The target was the class II aldolase/adducin N-terminal domain-containing protein from Acetobacteraceae.

Target sequence: MTAPDSQNFDLIRLAEISRQLGQNKAFVQGGGGNTSVKDSNGKMWIKASGVELANVQAQDGFVCVDYTSICQKLATCKNESEYTNLIVSSIQSNGKEIKPLRPSIETGFHALLGLSVFHSHSVIANLLTCSHEGATIYSNLLPEAIWVDYASPGLPVTHSVMHNIQPERSHEQAAIFLLQNHGIIVAAATPDAAWQAHEDANKKIRDHFNLDKIDLALPPMMLADKEHLLFPDQAVYLSSNDLRTSKAGHETQQAYNYLRCTMDSLGLHPHYLPPDEADFLLNMEAEKYRQKVTKA

Starting minibinder sequence: MSKIDELIEESFEALDEGEIDGDKLALLFIVLYAFSQMGAINKKQRKQLKKIAKKAKKKKGAEEALKFIEEALKNS

In silico complex, binder last:
Amino acid sequence: MTAPDSQNFDLIRLAEISRQLGQNKAFVQGGGGNTSVKDSNGKMWIKASGVELANVQAQDGFVCVDYTSICQKLATCKNESEYTNLIVSSIQSNGKEIKPLRPSIETGFHALLGLSVFHSHSVIANLLTCSHEGATIYSNLLPEAIWVDYASPGLPVTHSVMHNIQPERSHEQAAIFLLQNHGIIVAAATPDAAWQAHEDANKKIRDHFNLDKIDLALPPMMLADKEHLLFPDQAVYLSSNDLRTSKAGHETQQAYNYLRCTMDSLGLHPHYLPPDEADFLLNMEAEKYRQKVTKA
Amino acid sequence: MSKIDELIEESFEALDEGEIDGDKLALLFIVLYAFSQMGAINKKQRKQLKKIAKKAKKKKGAEEALKFIEEALKNS
Repeated sequence: MTAPDSQNFDLIRLAEISRQLGQNKAFVQGGGGNTSVKDSNGKMWIKASGVELANVQAQDGFVCVDYTSICQKLATCKNESEYTNLIVSSIQSNGKEIKPLRPSIETGFHALLGLSVFHSHSVIANLLTCSHEGATIYSNLLPEAIWVDYASPGLPVTHSVMHNIQPERSHEQAAIFLLQNHGIIVAAATPDAAWQAHEDANKKIRDHFNLDKIDLALPPMMLADKEHLLFPDQAVYLSSNDLRTSKAGHETQQAYNYLRCTMDSLGLHPHYLPPDEADFLLNMEAEKYRQKVTKA
Repeated sequence: MSKIDELIEESFEALDEGEIDGDKLALLFIVLYAFSQMGAINKKQRKQLKKIAKKAKKKKGAEEALKFIEEALKNS
């Protein structure tokens, strides 16, 4: 089934817009960021884990899942293992892959939300989500947005999003979630509408702070260390020297440096992850990397 | 039986449980709402959604979930 039809048109548009999102390093660093679109048959195409958003195609880089099955069972997931098993069991494979792609670990909140969902680690949005002042500023600047307090990646943040959905809001407009110390989610009826909502939210924030140009190549003044994490992806790339010095590691460090330098310039105070959470994330990511390397 | 009809049946079953699981019910109703946004709910199924809403209004613990069905019943 390679010929386009109405469902494939939305996936083609999703892939085109996803590449635009992923090419902008202010929005996507390393393997961050994910996008999705749903059809009328209970299926959702979601960005695959381990694929760069800048490289996705309609036929490559997305995984089809049964999102209705995810929604039916998500509330009863007790731990990451059950969550992972639910996500994997929802895959709609054609059965020919030797090593099938896996959906993003953030598939859960994509399944819960609108017909097209975009999630990014925008450094513009993260001026709000990673600062002490952000929770107050956002409520005046983006009153339609929903603020979600920090939760660990995976099942915890998925449950936090689930409990913050507000069905009484207008569903002809985009939904916007600001995830403390993480990023932004927009959900809308189409990929074009989700893209526009993402652009509009970031423009409002950029205009509020009078930011003309987003330059992640600023000289490093505030290098990240293991005791000062603004967002979870830092733990991935600080967990080993190989990851820290990778292209993705450098992009993540540039995002941190931009946030810290810009917050200092604006008089915003960084809201770091609690020390216990930072230690937890760093130890978890170091163990994952050690296991990955020994299997090779 | 269509996926929507399966979800409707499961919704009635969930509402018939002795103690309502509000999160489970909300997730079922979120999916029905997504189908409604796509224009995929036919007239017979819409009548079933109205019955679900009426039943949910009488069930302690279904209050948050009910909001999703009420949104699904609105035009557009």

All structures and binding effects were computed by a model, and none was measured.

## Trial 1: I20L

I20L changed a binder loop residue that had no consistent contact with the target. The variant showed a large loss in predicted affinity, so the starting design remained the reference. The model could not place the variant reliably on the target. Interface contacts did not explain this, though the loop may depend on isoleucine's shape.

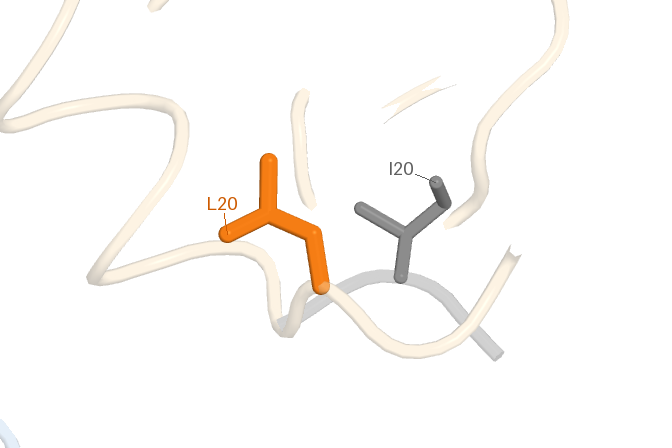
I20L overlaid on the reference pose, with the old side chain gray and the new one orange; target residues, blue in close-ups, are too distant to appear here. Only one of the repeated predictions is pictured each time, with dashes for its possible hydrogen bonds; the text follows the consensus of the predictions, so the two can differ.

## Trial 2: E10S

E10S shortened a glutamate on binder helix 1 that hydrogen-bonded to target Q72. The substitution was predicted to disfavor binding strongly and was dropped. No dependable bound arrangement emerged. Serine can form hydrogen bonds, but it was probably too short to reach this partner.

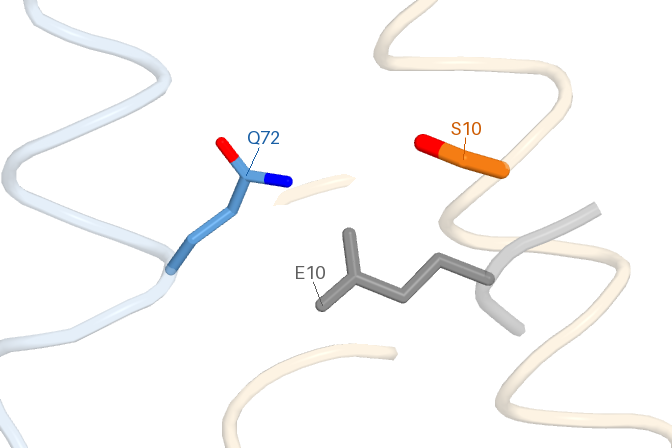
E10S overlaid on the reference pose, beside target Q72.

## Trial 3: A34H

A34H replaced an alanine on binder helix 2 that only grazed target Y67 and L115. Following the substitution, the modelled complex was much more stable, and this variant became the reference.

The histidine hydrogen-bonded to the backbone of target L112 and L113 and rested against L113. Elsewhere, binder D23 gained packing with target H163 and binder I30 with target L112, while binder K3 left target T68. The ring likely filled space that alanine had left empty while giving exposed backbone groups a polar partner.

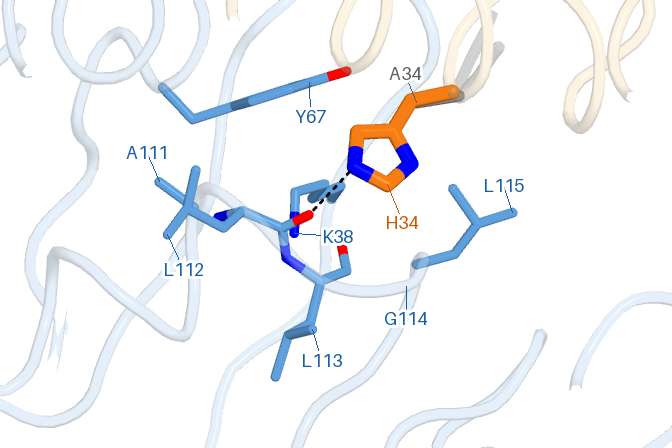
A34H among target K38, Y67 and A111 through L115.

## Trial 4: L27I+E71I

L27I+E71I altered two binder helices. L27, on helix 2, lay against target C71, L74, A75 and M162, and E71, on helix 4, against target P167 and E168. The computed binding call was a large loss, and neither substitution was kept.

Binder I27 held target C71 and M162 and reached L112, but gave up L74 and A75. Binder I71 met target P167 and H171, and binder D23 and I30 lost their packing. Isoleucine's branch near the backbone may have fitted position 27 poorly, but neither substitution was tested alone.

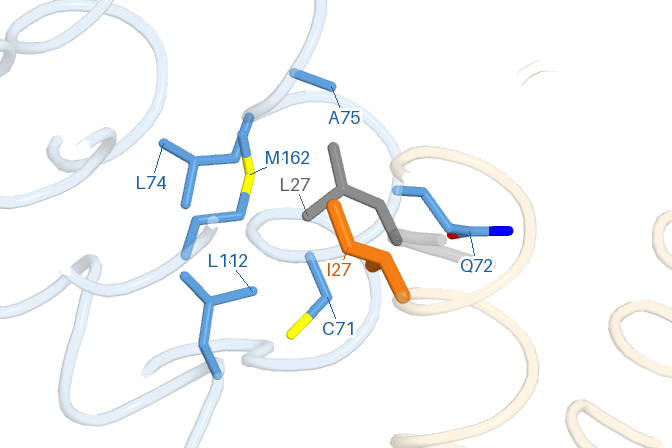
L27I with target C71, Q72, L74, A75, L112 and M162.

## Trial 5: E71R

E71R reversed the charge of the binder residue lying against target P167 and E168. Predicted affinity fell, and the reference stood. The arginine hydrogen-bonded to the backbone of target P167 and touched P167 and H171, while binder D23 lost its packing with target H163. The new bond apparently did not make up for the other changes in this background.

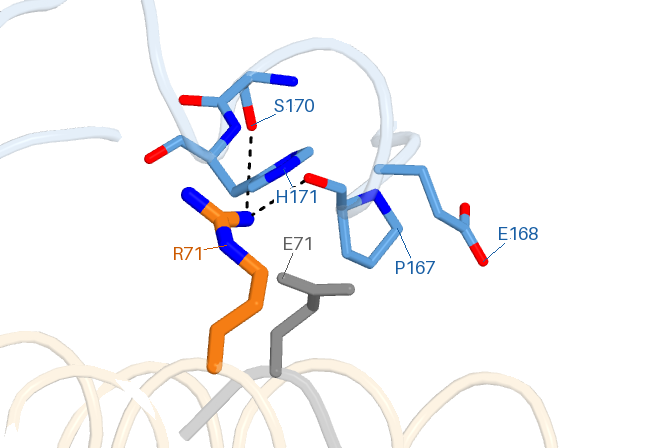
E71R with target P167, E168, S170 and H171.

## Trial 6: K67Y

K67Y put an aromatic ring on binder helix 4, where lysine had lightly brushed target P167 and E168. It was predicted to weigh heavily against binding and was set aside. The tyrosine settled on target P167, but packing was lost between binder D23 and target H163, binder I30 and target L112, and binder E71 and target E168. Other contacts formed, including binder K3 with target T68, so the ring may have shifted the binder into a poorer fit.

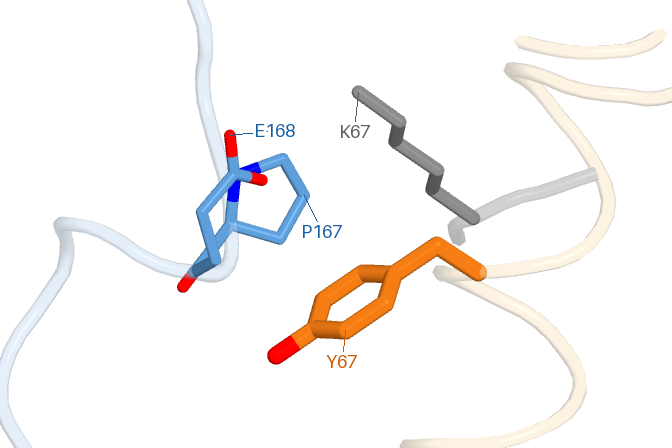
K67Y beside target P167 and E168.

## Trial 7: L27A

L27A trimmed the binder leucine seated among target C71, L74, A75 and M162. With this change the modelled complex was less stable, so leucine stayed. Alanine touched only target Q72, and binder D23 no longer packed against target M162 or H163. A methyl group was probably too small to cover this hydrophobic patch.

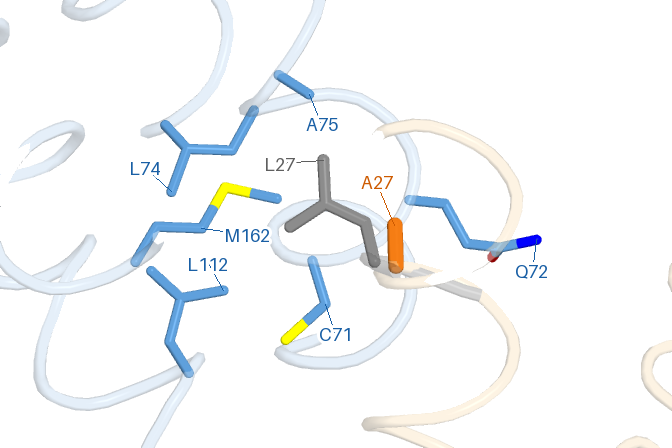
L27A with target C71, Q72, L74, A75, L112 and M162.

## Trial 8: I30F

I30F enlarged a residue on binder helix 2 that leaned on target L112. The prediction for binding was a large loss, leaving the reference unchanged. Phenylalanine reached target L112, L113 and I165, but binder L27 lost target L74, and binder D23 lost its packing with target M162 and H163. The ring probably made room for itself at its neighbors' expense.

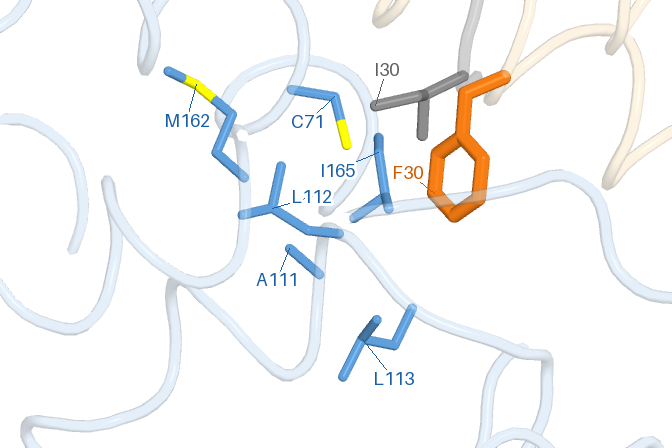
I30F with target C71, A111, L112, L113, M162 and I165.

## Trial 9: V31K

V31K placed a long, charged side chain on binder helix 2, where valine sat against target T68 and C71. Predicted affinity dropped sharply, and valine was retained. The bound position was too uncertain to assign contacts. Lysine likely fitted badly in this compact site, where burying a charge would be costly.

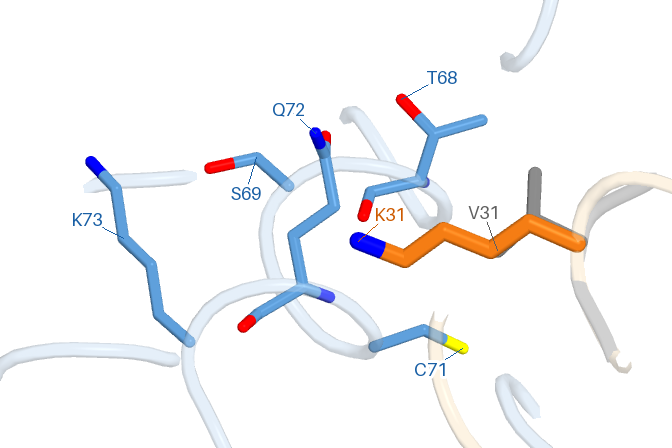
V31K overlaid on the reference pose, with target T68, S69, C71, Q72 and K73.

## Trial 10: L28M+H34S

L28M+H34S changed binder L28, which skimmed target Q72, and binder H34, which bonded to the backbone of target L112 and L113. Together they were predicted to disfavor binding strongly, and both were discarded.

Methionine still hardly reached target Q72. Serine touched target Y67 but made neither backbone bond. Losing those bonds was a plausible cause, consistent with alanine's weaker showing at position 34, although the methionine's effect could not be separated.

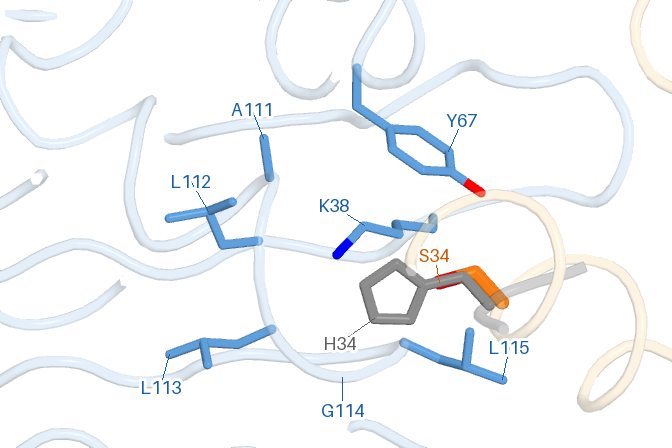
H34S among target K38, Y67 and A111 through L115.

## Trial 11: L27F

L27F introduced a ring where the binder leucine met target C71, L74, A75 and M162. After the substitution, the complex was computed to be less stable, and the reference held. Phenylalanine kept all those partners and added target L112 and H159, while binder Y33 gained a hydrogen bond to target S170. The contacts did not account for the decline, though crowding was possible.

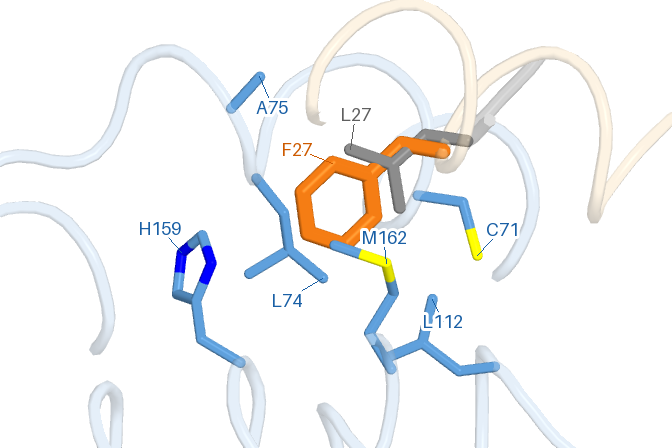
L27F with target C71, L74, A75, L112, H159 and M162.

## Trial 12: I30Q

I30Q swapped the binder isoleucine resting on target L112 for a polar amide. The computed call on binding was a large loss, so isoleucine remained. Glutamine still touched target L112 and hydrogen-bonded to its backbone, but binder L7 lost target Q72, and binder D23 lost its packing with target M162 and H163. Taken with I30F, this suggested that the position suited a medium-sized aliphatic side chain.

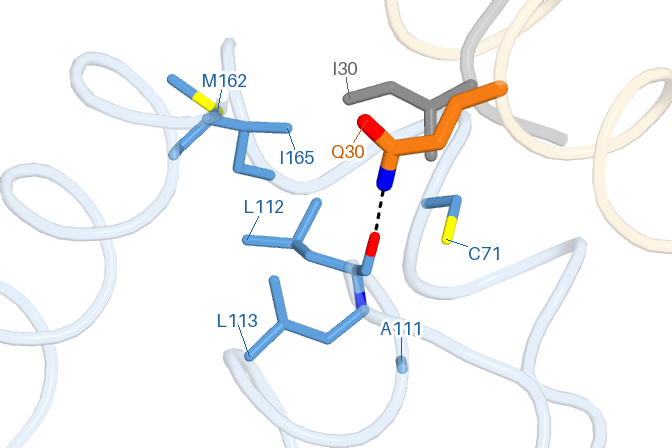
I30Q with target C71, A111, L112, L113, M162 and I165.

## Trial 13: F35I

F35I removed a ring on binder helix 2 that lay over target G42 and T68. The variant had far lower predicted affinity and was not carried forward. The model found no convincing way to seat it. Glycine leaves the target backbone exposed, and a flat ring probably covered that surface better than a shorter, branched side chain could.

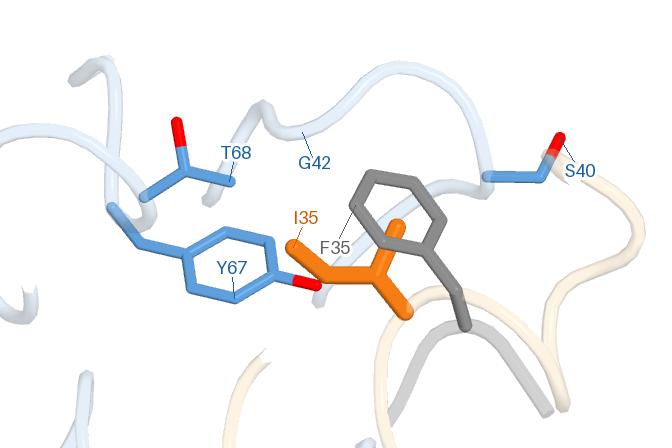
F35I overlaid on the reference pose, with target S40, G42, Y67 and T68.

## Trial 14: A26L

A26L lengthened an alanine on binder helix 2 that had no regular partner on the target. The substitution was predicted to favor binding, and it joined A34H in the reference.

Leucine packed against target M162. Binder E64 gained a hydrogen bond to target H163, while binder D23 lost packing with that histidine. The leucine likely extended the hydrophobic surface beside binder L27 into space that had been unused.

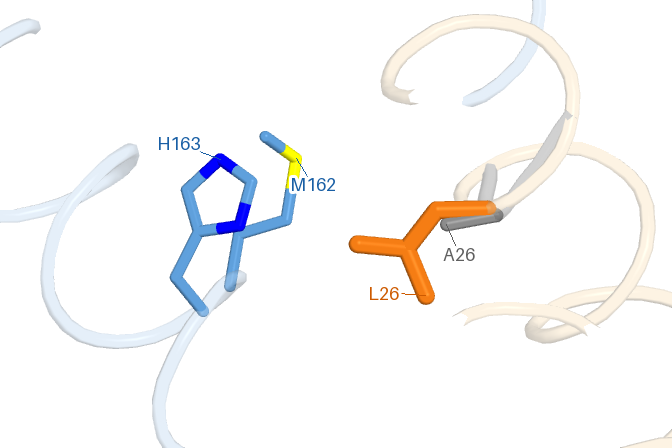
A26L beside target M162 and H163.

## Trial 15: D23L+F35N

D23L+F35N changed two widely spaced positions on binder helix 2. D23 touched target M162 and hydrogen-bonded to target H163, while F35 lay against target S40 and T68. With both substitutions, the modelled complex was far less stable, and neither was adopted.

No trustworthy placement was obtained. Leucine's side chain cannot form the aspartate's hydrogen bond, and asparagine lacks the ring's broad nonpolar face, so either or both could have been responsible.

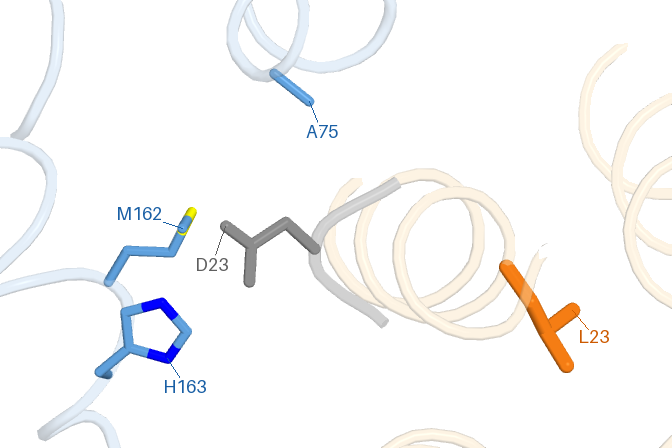
D23L overlaid on the reference pose, with target A75, M162 and H163.

## Trial 16: E64K+E71R

E64K+E71R made two acidic residues on binder helix 4 basic. E64 hydrogen-bonded to target H163, and E71 rested on target P167 and E168. The predicted binding call was a gain, and both substitutions entered the reference.

Binder K64 hydrogen-bonded to the backbone of target H163 and I165 and lay along I165 and P167. Binder R71 touched target P167 and bonded to its backbone. Contacts on helix 2 also shifted: binder L27, V31 and H34 gained target L112, Y67 and K38 respectively, while binder L26 left target M162 and binder I30 left target L112.

Long basic side chains probably suited this stretch by donating hydrogen bonds to backbone carbonyls while their carbon chains covered nonpolar residues. Since E71R alone had lowered predicted affinity, the gain may have depended on K64, on the pairing or on the presence of L26. E64K was never tested by itself.

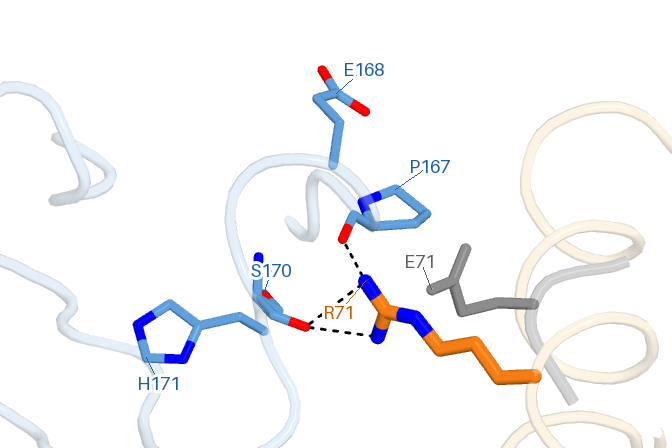
E71R, one substitution of the pair, with target P167, E168, S170 and H171.

## What the predictions favored

The best design overall carried A26L+A34H+E64K+E71R and was predicted to bind far better than the start, with a confidently modelled interface.

Final sequence: MSKIDELIEESFEALDEGEIDGDKLLLLFIVLYHFSQMGAINKKQRKQLKKIAKKAKKKKGAEKALKFIERALKNS

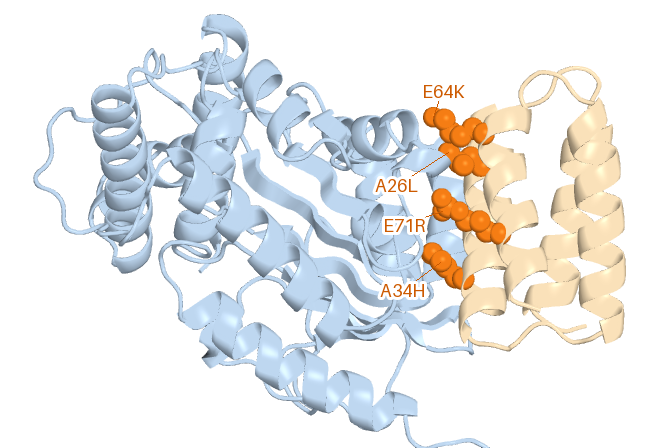
The whole final complex, with the target pale blue, the binder pale orange and the side chains from A26L+A34H+E64K+E71R as orange spheres.

Binder helix 2 carried most of the interface. The predictions favored aliphatic side chains in its middle: L26 near target M162 and I165, L27 on target C71, L74, L112 and M162, I30 near target L112, and V31 on target Y67, T68 and C71. Farther along, they favored histidine at binder position 34, bonding to the target backbone at L113, and an aromatic ring at 35 over target S40 through G42 and T68.

Around this core, the preferred designs kept binder E10 bonded to target Q72 and binder D23 to target H163, although D23 was never varied alone. On helix 4, the model favored binder K64 and R71 together, reaching the target backbone between H163 and P167.

The predictions argued against shrinking or enlarging binder L27, placing a ring or an amide at 30, adding lysine at 31, shortening E10, removing the ring at 35 or putting tyrosine at 67. Even the conservative I20L, away from the interface, was poorly tolerated. Added contacts alone were an unreliable guide: the single substitutions that improved predicted binding both replaced alanines that had scarcely reached the target.